Biochemist: The target is bacterial NADH:ubiquinone oxidoreductase complex I intermediate-associated protein 30.

Target sequence: MGEQRKTITDFKHPPLLRWTSVNDVVMGGVSDSLMQVSDEGTGLFAGHLSLENNGGFASVRAPLPENDFSGYDGILLRVKGDGKRYSFRVRTDILFDGVLYRQEFDTEAEKWIDVSLSFRSFRPSFRGRDVPDAPPLDPSRVFQIGFLISDKQEGEFRLEIERIEGYGA

Starting minibinder: QEEDEEDEDADLEEAIKKAVAYAKKRKYSPGGLKNIFKVLKEFRGMTRLQRMQIVFYGFEESAADDDDPLMQALAKAAQ

Predicted starting complex, target first:
Amino acid sequence: MGEQRKTITDFKHPPLLRWTSVNDVVMGGVSDSLMQVSDEGTGLFAGHLSLENNGGFASVRAPLPENDFSGYDGILLRVKGDGKRYSFRVRTDILFDGVLYRQEFDTEAEKWIDVSLSFRSFRPSFRGRDVPDAPPLDPSRVFQIGFLISDKQEGEFRLEIERIEGYGA
Amino acid sequence: QEEDEEDEDADLEEAIKKAVAYAKKRKYSPGGLKNIFKVLKEFRGMTRLQRMQIVFYGFEESAADDDDPLMQALAKAAQ
């Protein structure tokens, strides 16, 4: 995958990202999530997804101290999931009043896979609505990344992340 | 300065009051209602950026319409 890499995190070496859980609690939901570092030194996004009270999402988000990925083609993940479908999220705005960029990926239970997320394939949304006329994701402004689970996938979820990188040709 | 500060406090309190009223009309479980009231109580101690993150992430993942009165009240409280 690509000849050029720019490490975002490997969960082992500085700079370490500051992960924050953002869940459906603001809407009365009861889902929970946390990003932790496993004994193996990998990231572990895990928790419980509940549909109670019109909820149904759990996520973790982190700002990037080095956020200029000009010249790169996308994000490369190395993950081990639980067979569920996850979403990778990017924000290119600081004030959280702009477009959110998202791309979904499937996992295989207990199997390490590489996931390639081309910047050109991210779908823009605004306040939960697709906005296909919005500008494409600007790789020079990758200010925040995140992982999210939803799509009525009730129950315990677990996604282990070995590394997150920008990739390019 | 002083007028802007008082107006912001009054606007936040009015938005919280509306959000509480709309939340009580919904059929939440006791745990869900407790959670939303806790969030609204905590808004008073948060920066605008913290409130915006909480509410607008909820918007992005909600099936709720932008016209949903609870979501509108939460958005105003976040400002």

Structural biologist: Every structure, gain and loss here is a computational estimate, not a measurement.

Biochemist: Do the binder swaps Y28N and Q53F together strengthen or weaken the predicted complex?

Structural biologist: They weaken it greatly, so the starting design remains our reference. Originally, loop residue Y28 hydrogen-bonds to the target's M27 backbone and lies against G28 and N53, while the binder's Q53, in helix 3, meets target F96. The mutant cannot be placed reliably, and neither swap can be singled out.

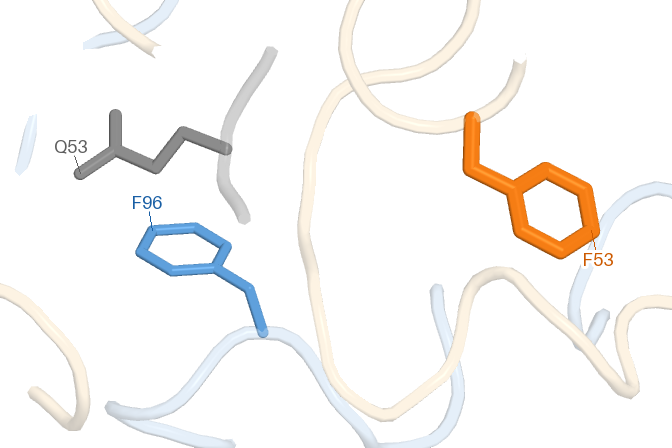
Q53F overlaid on the earlier pose near target F96, with the old side chain gray, the new orange and the target blue. These views use one predicted model apiece and draw its polar contacts as dashes; the text counts only contacts that most of the models share.

Biochemist: Tell me if A63K compromises predicted binding.

Structural biologist: It doesn't; it strengthens it substantially, and this mutant becomes the reference. The loop alanine has no stable contact, whereas lysine reaches target G128. That added packing may outweigh the cost of bringing a positive charge near target R102.

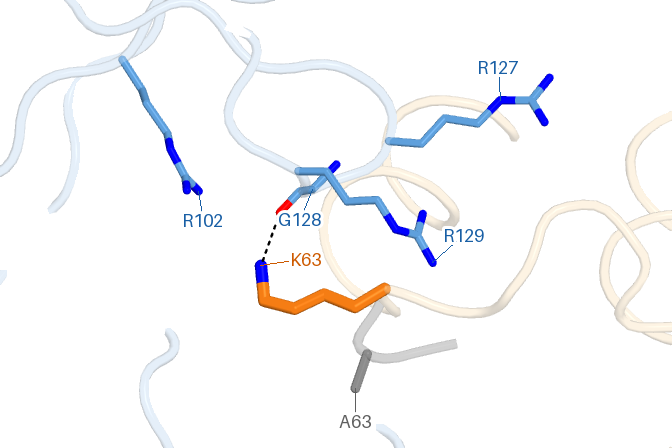
A63K with target R102, R127, G128 and R129.

Biochemist: Describe the change in predicted affinity resulting from F43L.

Structural biologist: It falls sharply, so F43 stays. Neither side chain at this helix 2 position keeps a contact with the target, leaving no direct explanation. Perhaps the larger ring supports the binder's own fold.

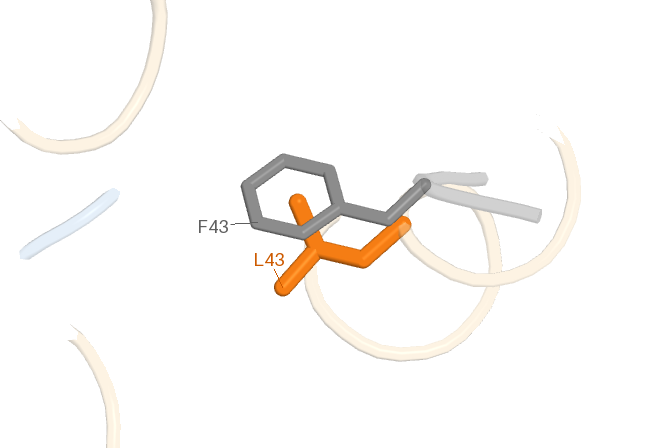
F43L, with no target residue close enough to show.

Biochemist: Could F56L with E61M give the binder a tighter hold?

Structural biologist: No, the modelled hold is much looser, and both are dropped. In the reference's helix 3, F56 rests on target F96 and D97, while E61 lies against target F57 and L148 and forms a salt bridge with R89. Methionine cannot pair charges and leucine lacks the ring, so either could matter, but the mutant has no trustworthy pose.

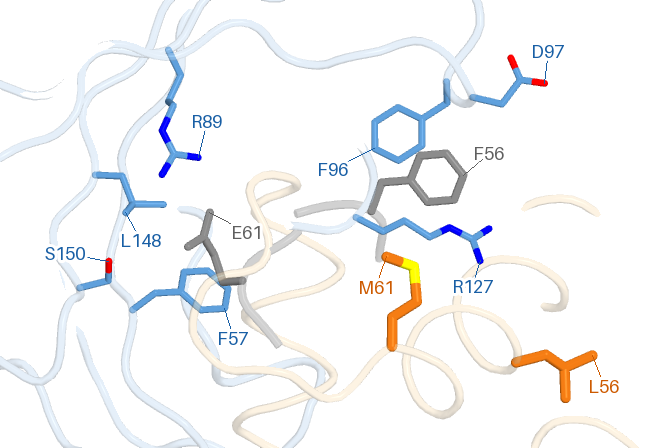
E61M and F56L overlaid on the earlier pose, near target F57, R89, F96, D97 and L148.

Biochemist: I'm curious whether V55M with Y57R leaves the target bound more firmly than the reference does.

Structural biologist: No, far less firmly in the prediction, so neither is kept. Both sit in helix 3, where residue 55 only grazes target V26 either way. Y57 touches target V22 and R61 and hydrogen-bonds to Q144; arginine retains only V22. A positive charge probably suits this arginine-bearing patch poorly, though that swap isn't isolated.

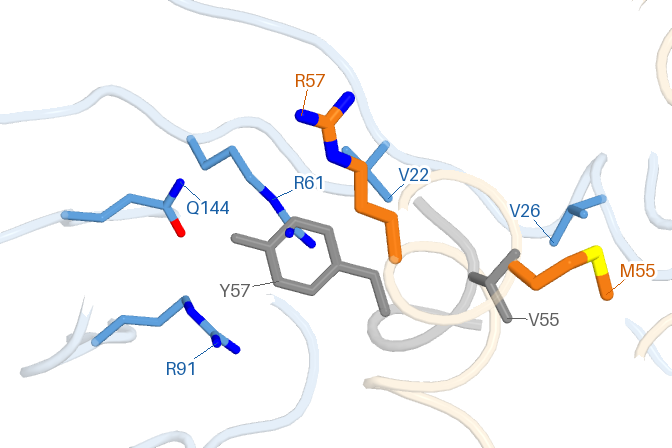
Y57R and V55M with target V22, V26, R61, R91 and Q144.

Biochemist: What does Q53H do to predicted affinity?

Structural biologist: It reduces it markedly, so Q53 stays. Histidine still lies against target F96 but loses glutamine's hydrogen bond to target Q144. The flexible amide may reach partners that a rigid ring cannot.

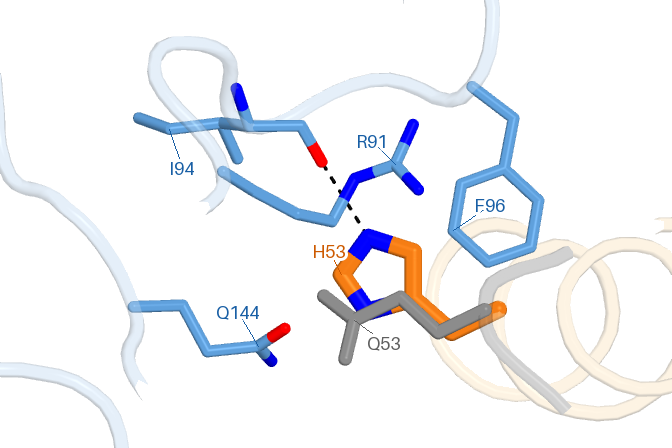
Q53H with target R91, I94, F96 and Q144.

Biochemist: Do E61D and L74V strengthen or weaken the modelled complex?

Structural biologist: They strengthen it, and both join A63K in the reference. The shorter D61 keeps glutamate's contacts and adds a salt bridge to target R61. In helix 4, L74 rests on target M27, whereas valine merely brushes V26 and M27. Binder Q53 also gains a hydrogen bond to the target's I94 backbone. Better charge pairing is plausible, but the swaps can only be judged together.

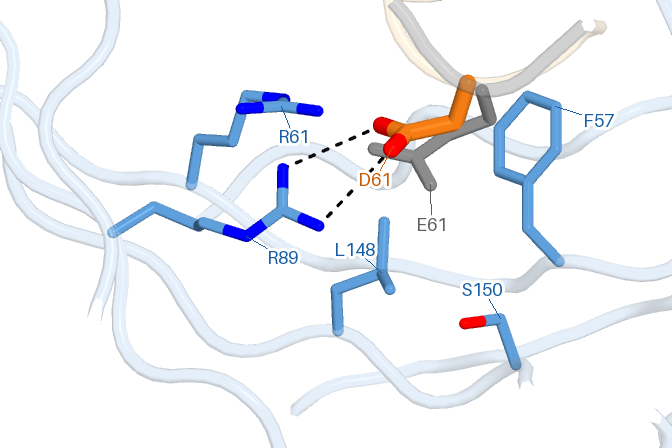
E61D with target F57, R61, R89, L148 and S150.

Biochemist: Tell me if F37K with F43L compromises binding.

Structural biologist: Yes, predicted binding is compromised, and the reference stands. Neither helix 2 position steadily engages the target, before or after. Binder F59 and L70 come away from target M27, suggesting an indirect effect.

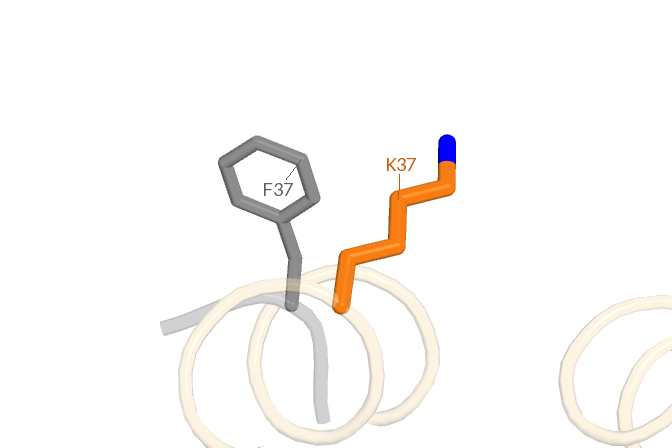
F37K, with no target residue near enough to draw.

Biochemist: How does predicted affinity change with K18E?

Structural biologist: It falls steeply, so K18 stays. This helix 1 lysine has no lasting target contact and the mutant's placement is uncertain, so contacts don't explain it. Reversing the charge might disturb an already acidic binder.

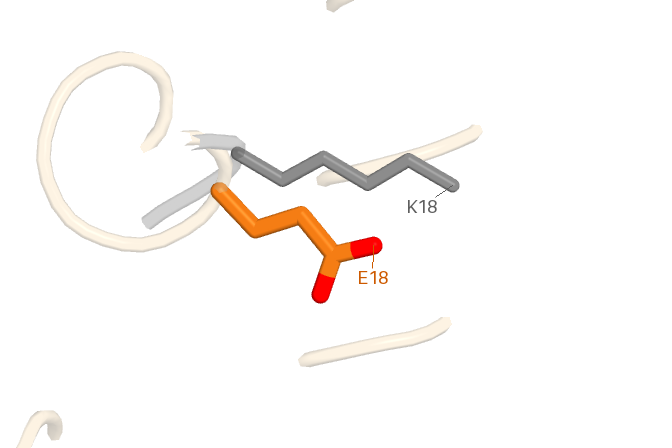
K18E overlaid on the earlier pose, with no target residue nearby.

Biochemist: Could K18E together with Q72K give a tighter hold?

Structural biologist: No, a far looser one is predicted, and neither is kept. Q72, in helix 4, also lacks a steady target partner, and again no dependable pose emerges. Adding a positive charge there doesn't rescue K18E.

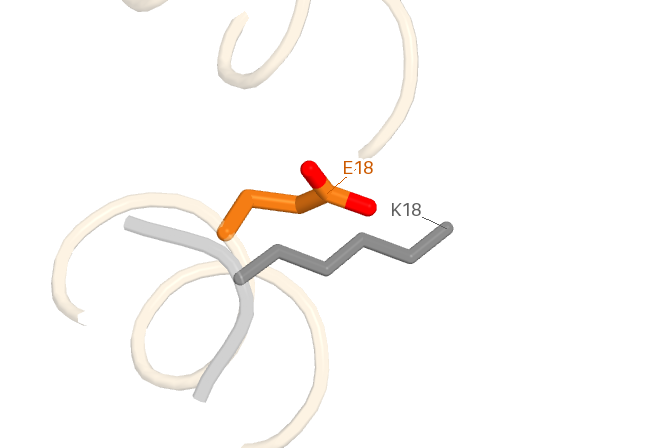
K18E from the double mutant overlaid on the earlier pose, with no target residue nearby.

Biochemist: I wonder whether F43L alone, on the current reference, leaves the target bound more firmly.

Structural biologist: No, much less firmly in the model, so F43 stays again. The position still makes no stable target contact. As in the earlier F43L single mutant, binder Y28 shifts its hydrogen bond from the target's N53 backbone to M27's, which could reflect a change in how the binder sits.

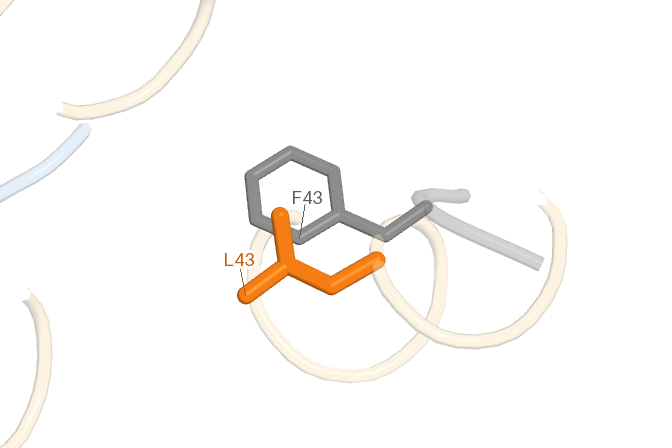
F43L, with no target residue within drawing range.

Biochemist: A basic question: what do K18E and I54T do to affinity?

Structural biologist: They greatly reduce computed affinity, and both are discarded. Neither position 18 nor position 54, in helix 3, holds a target contact in the reference or the mutant. Binder Q53 loses its bond to the target's I94 backbone, but K18E is damaging by itself, so threonine's share is unclear.

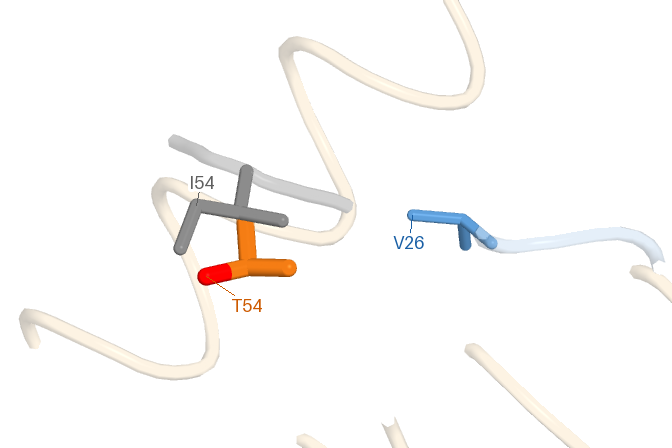
I54T with target V26.

Biochemist: Does pairing F43L with I54T strengthen or weaken the predicted complex?

Structural biologist: It weakens it, though less than F43L alone, and the reference is unchanged. L43 has no steady partner, T54 just skims target V26, and binder Y57 leaves target F96. The contacts don't reveal why this loss is milder.

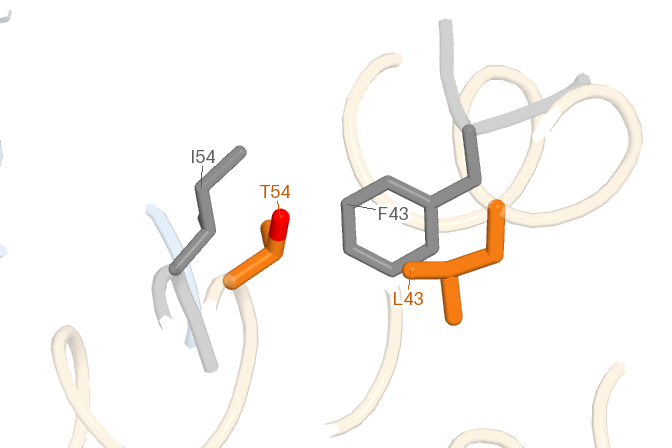
I54T and F43L, with no target residue close enough to show.

Biochemist: Tell me if I36L with E60Y compromises predicted binding.

Structural biologist: Yes, severely, so neither carries forward. In helix 2, residue 36 trades target M27 and G28 for V26. In helix 3, tyrosine keeps E60's packing against target R127 and its backbone-to-backbone bond with G128. However, it loses target L100 and the side-chain hydrogen bonds to S125 and the R127 and G128 backbone. That target segment probably prefers a carboxylate, although I36L may contribute.

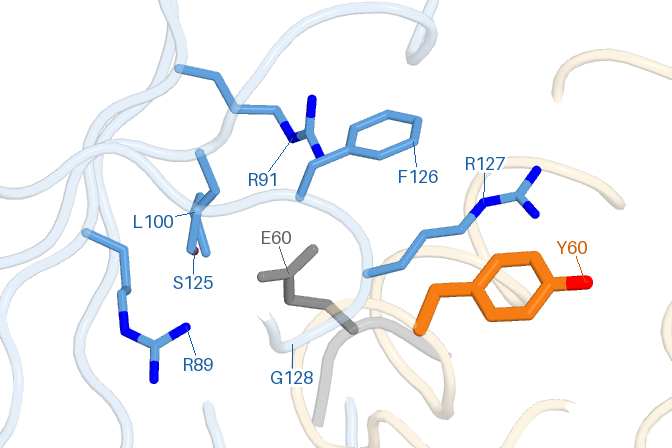
E60Y with target L100, S125, F126, R127 and G128.

Biochemist: Describe the change in predicted affinity from Y28F with D61E.

Structural biologist: It drops a long way, and the reference stands. F28 still lies against target G28 and N53 but, lacking the hydroxyl, loses the bond to N53's backbone. E61 retains the salt bridges to target R61 and R89, so reaching R61 isn't unique to aspartate. Binder D66 also loses its bridge to target R127. The hydroxyl is a reasonable suspect, but the acid's length could matter too.

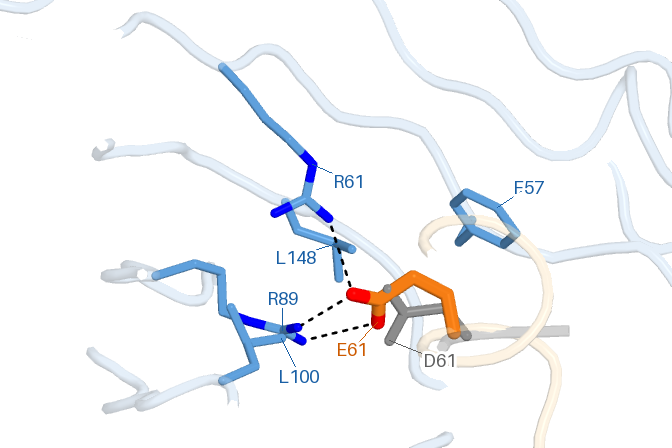
D61E with target F57, R61, R89, L100 and L148.

Biochemist: Could M52Q tighten the binder's hold?

Structural biologist: No, the expected hold is much looser, so M52 stays. This helix 3 methionine nestles against target F96, which glutamine hardly reaches. A polar amide is presumably a poorer partner for that aromatic ring.

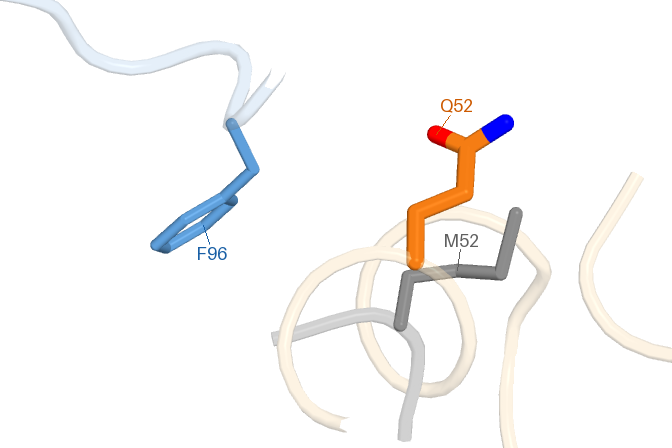
M52Q with target F96.

Biochemist: I'm curious whether I54T by itself leaves the target bound more firmly.

Structural biologist: No, far less firmly by prediction, so I54 stays. Isoleucine has no persistent contact in the reference, and threonine only grazes target V26, which explains little. A smaller, more polar residue may unsettle helix 3. Since its pairing with F43L fares less badly than either alone, these effects don't simply add.

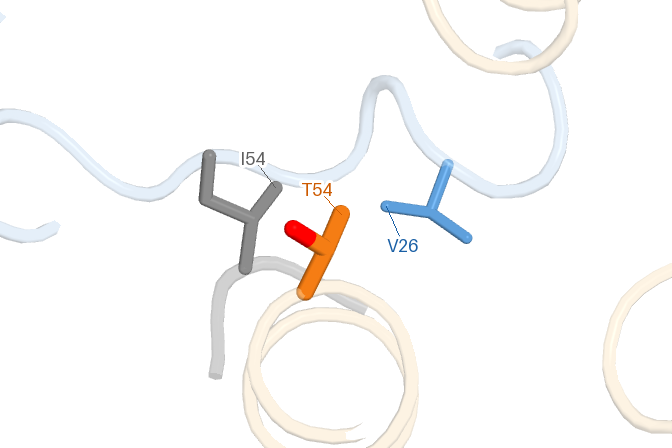
I54T beside target V26.

Biochemist: What does A64S do to predicted affinity?

Structural biologist: It reduces it heavily, and the swap is dropped. This loop alanine lightly touches target M27. A hydroxyl might be unwelcome beside that nonpolar side chain, but without a reliable pose for the mutant, that is conjecture.

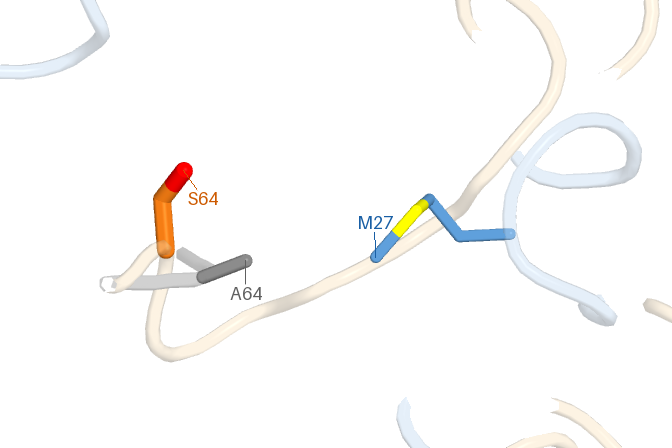
A64S overlaid on the earlier pose, with target M27.

Biochemist: Which design comes out best overall?

Structural biologist: The one carrying A63K, E61D and L74V. It is predicted to be far better than the start, with a confidently modelled interface.

Its sequence is: QEEDEEDEDADLEEAIKKAVAYAKKRKYSPGGLKNIFKVLKEFRGMTRLQRMQIVFYGFEDSKADDDDPLMQAVAKAAQ

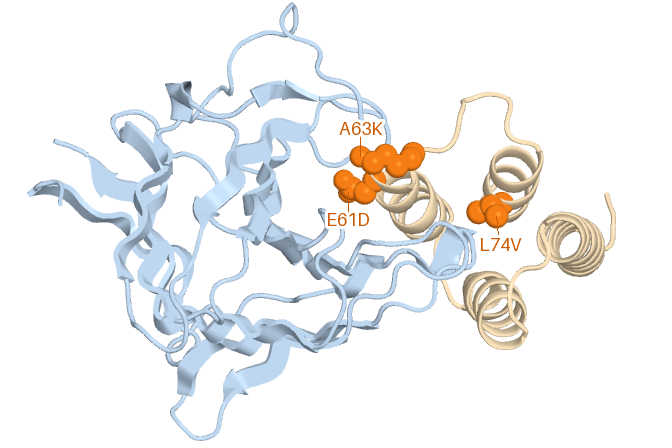
The final complex, with the target pale blue, the binder pale orange, and the A63K, E61D and L74V side chains as orange spheres.

Biochemist: So what does this target want from a binder?

Structural biologist: The predictions favor nonpolar cover for its hydrophobic patches. Binder I36, V39, F59, L70 and M71 cover the target's V25 to M27 stretch, while binder M52, Q53, F56 and Y57 gather around target F96. Methionine is preferred to glutamine at 52, and glutamine to histidine at 53.

They also favor acids facing the target's arginine-rich surface: D61 pairs with target R61 and R89, D66 with target R127, and E60 hydrogen-bonds to target S125 and the nearby backbone. Binder Y28 and S29 supply hydrogen bonds around target N53. The case for aromatics at 28, 56 and 57 and acids at 60 and 61 rests on contacts and paired swaps. Lysine at 63 is the only gain isolated to a single swap, although its G128 contact doesn't persist in the final model.

The predictions argue against removing those acids and rings, or making positions 52, 54 and 64 more polar. They also favor keeping K18, F43 and I54, which show that a residue without a steady target contact is not necessarily free to change.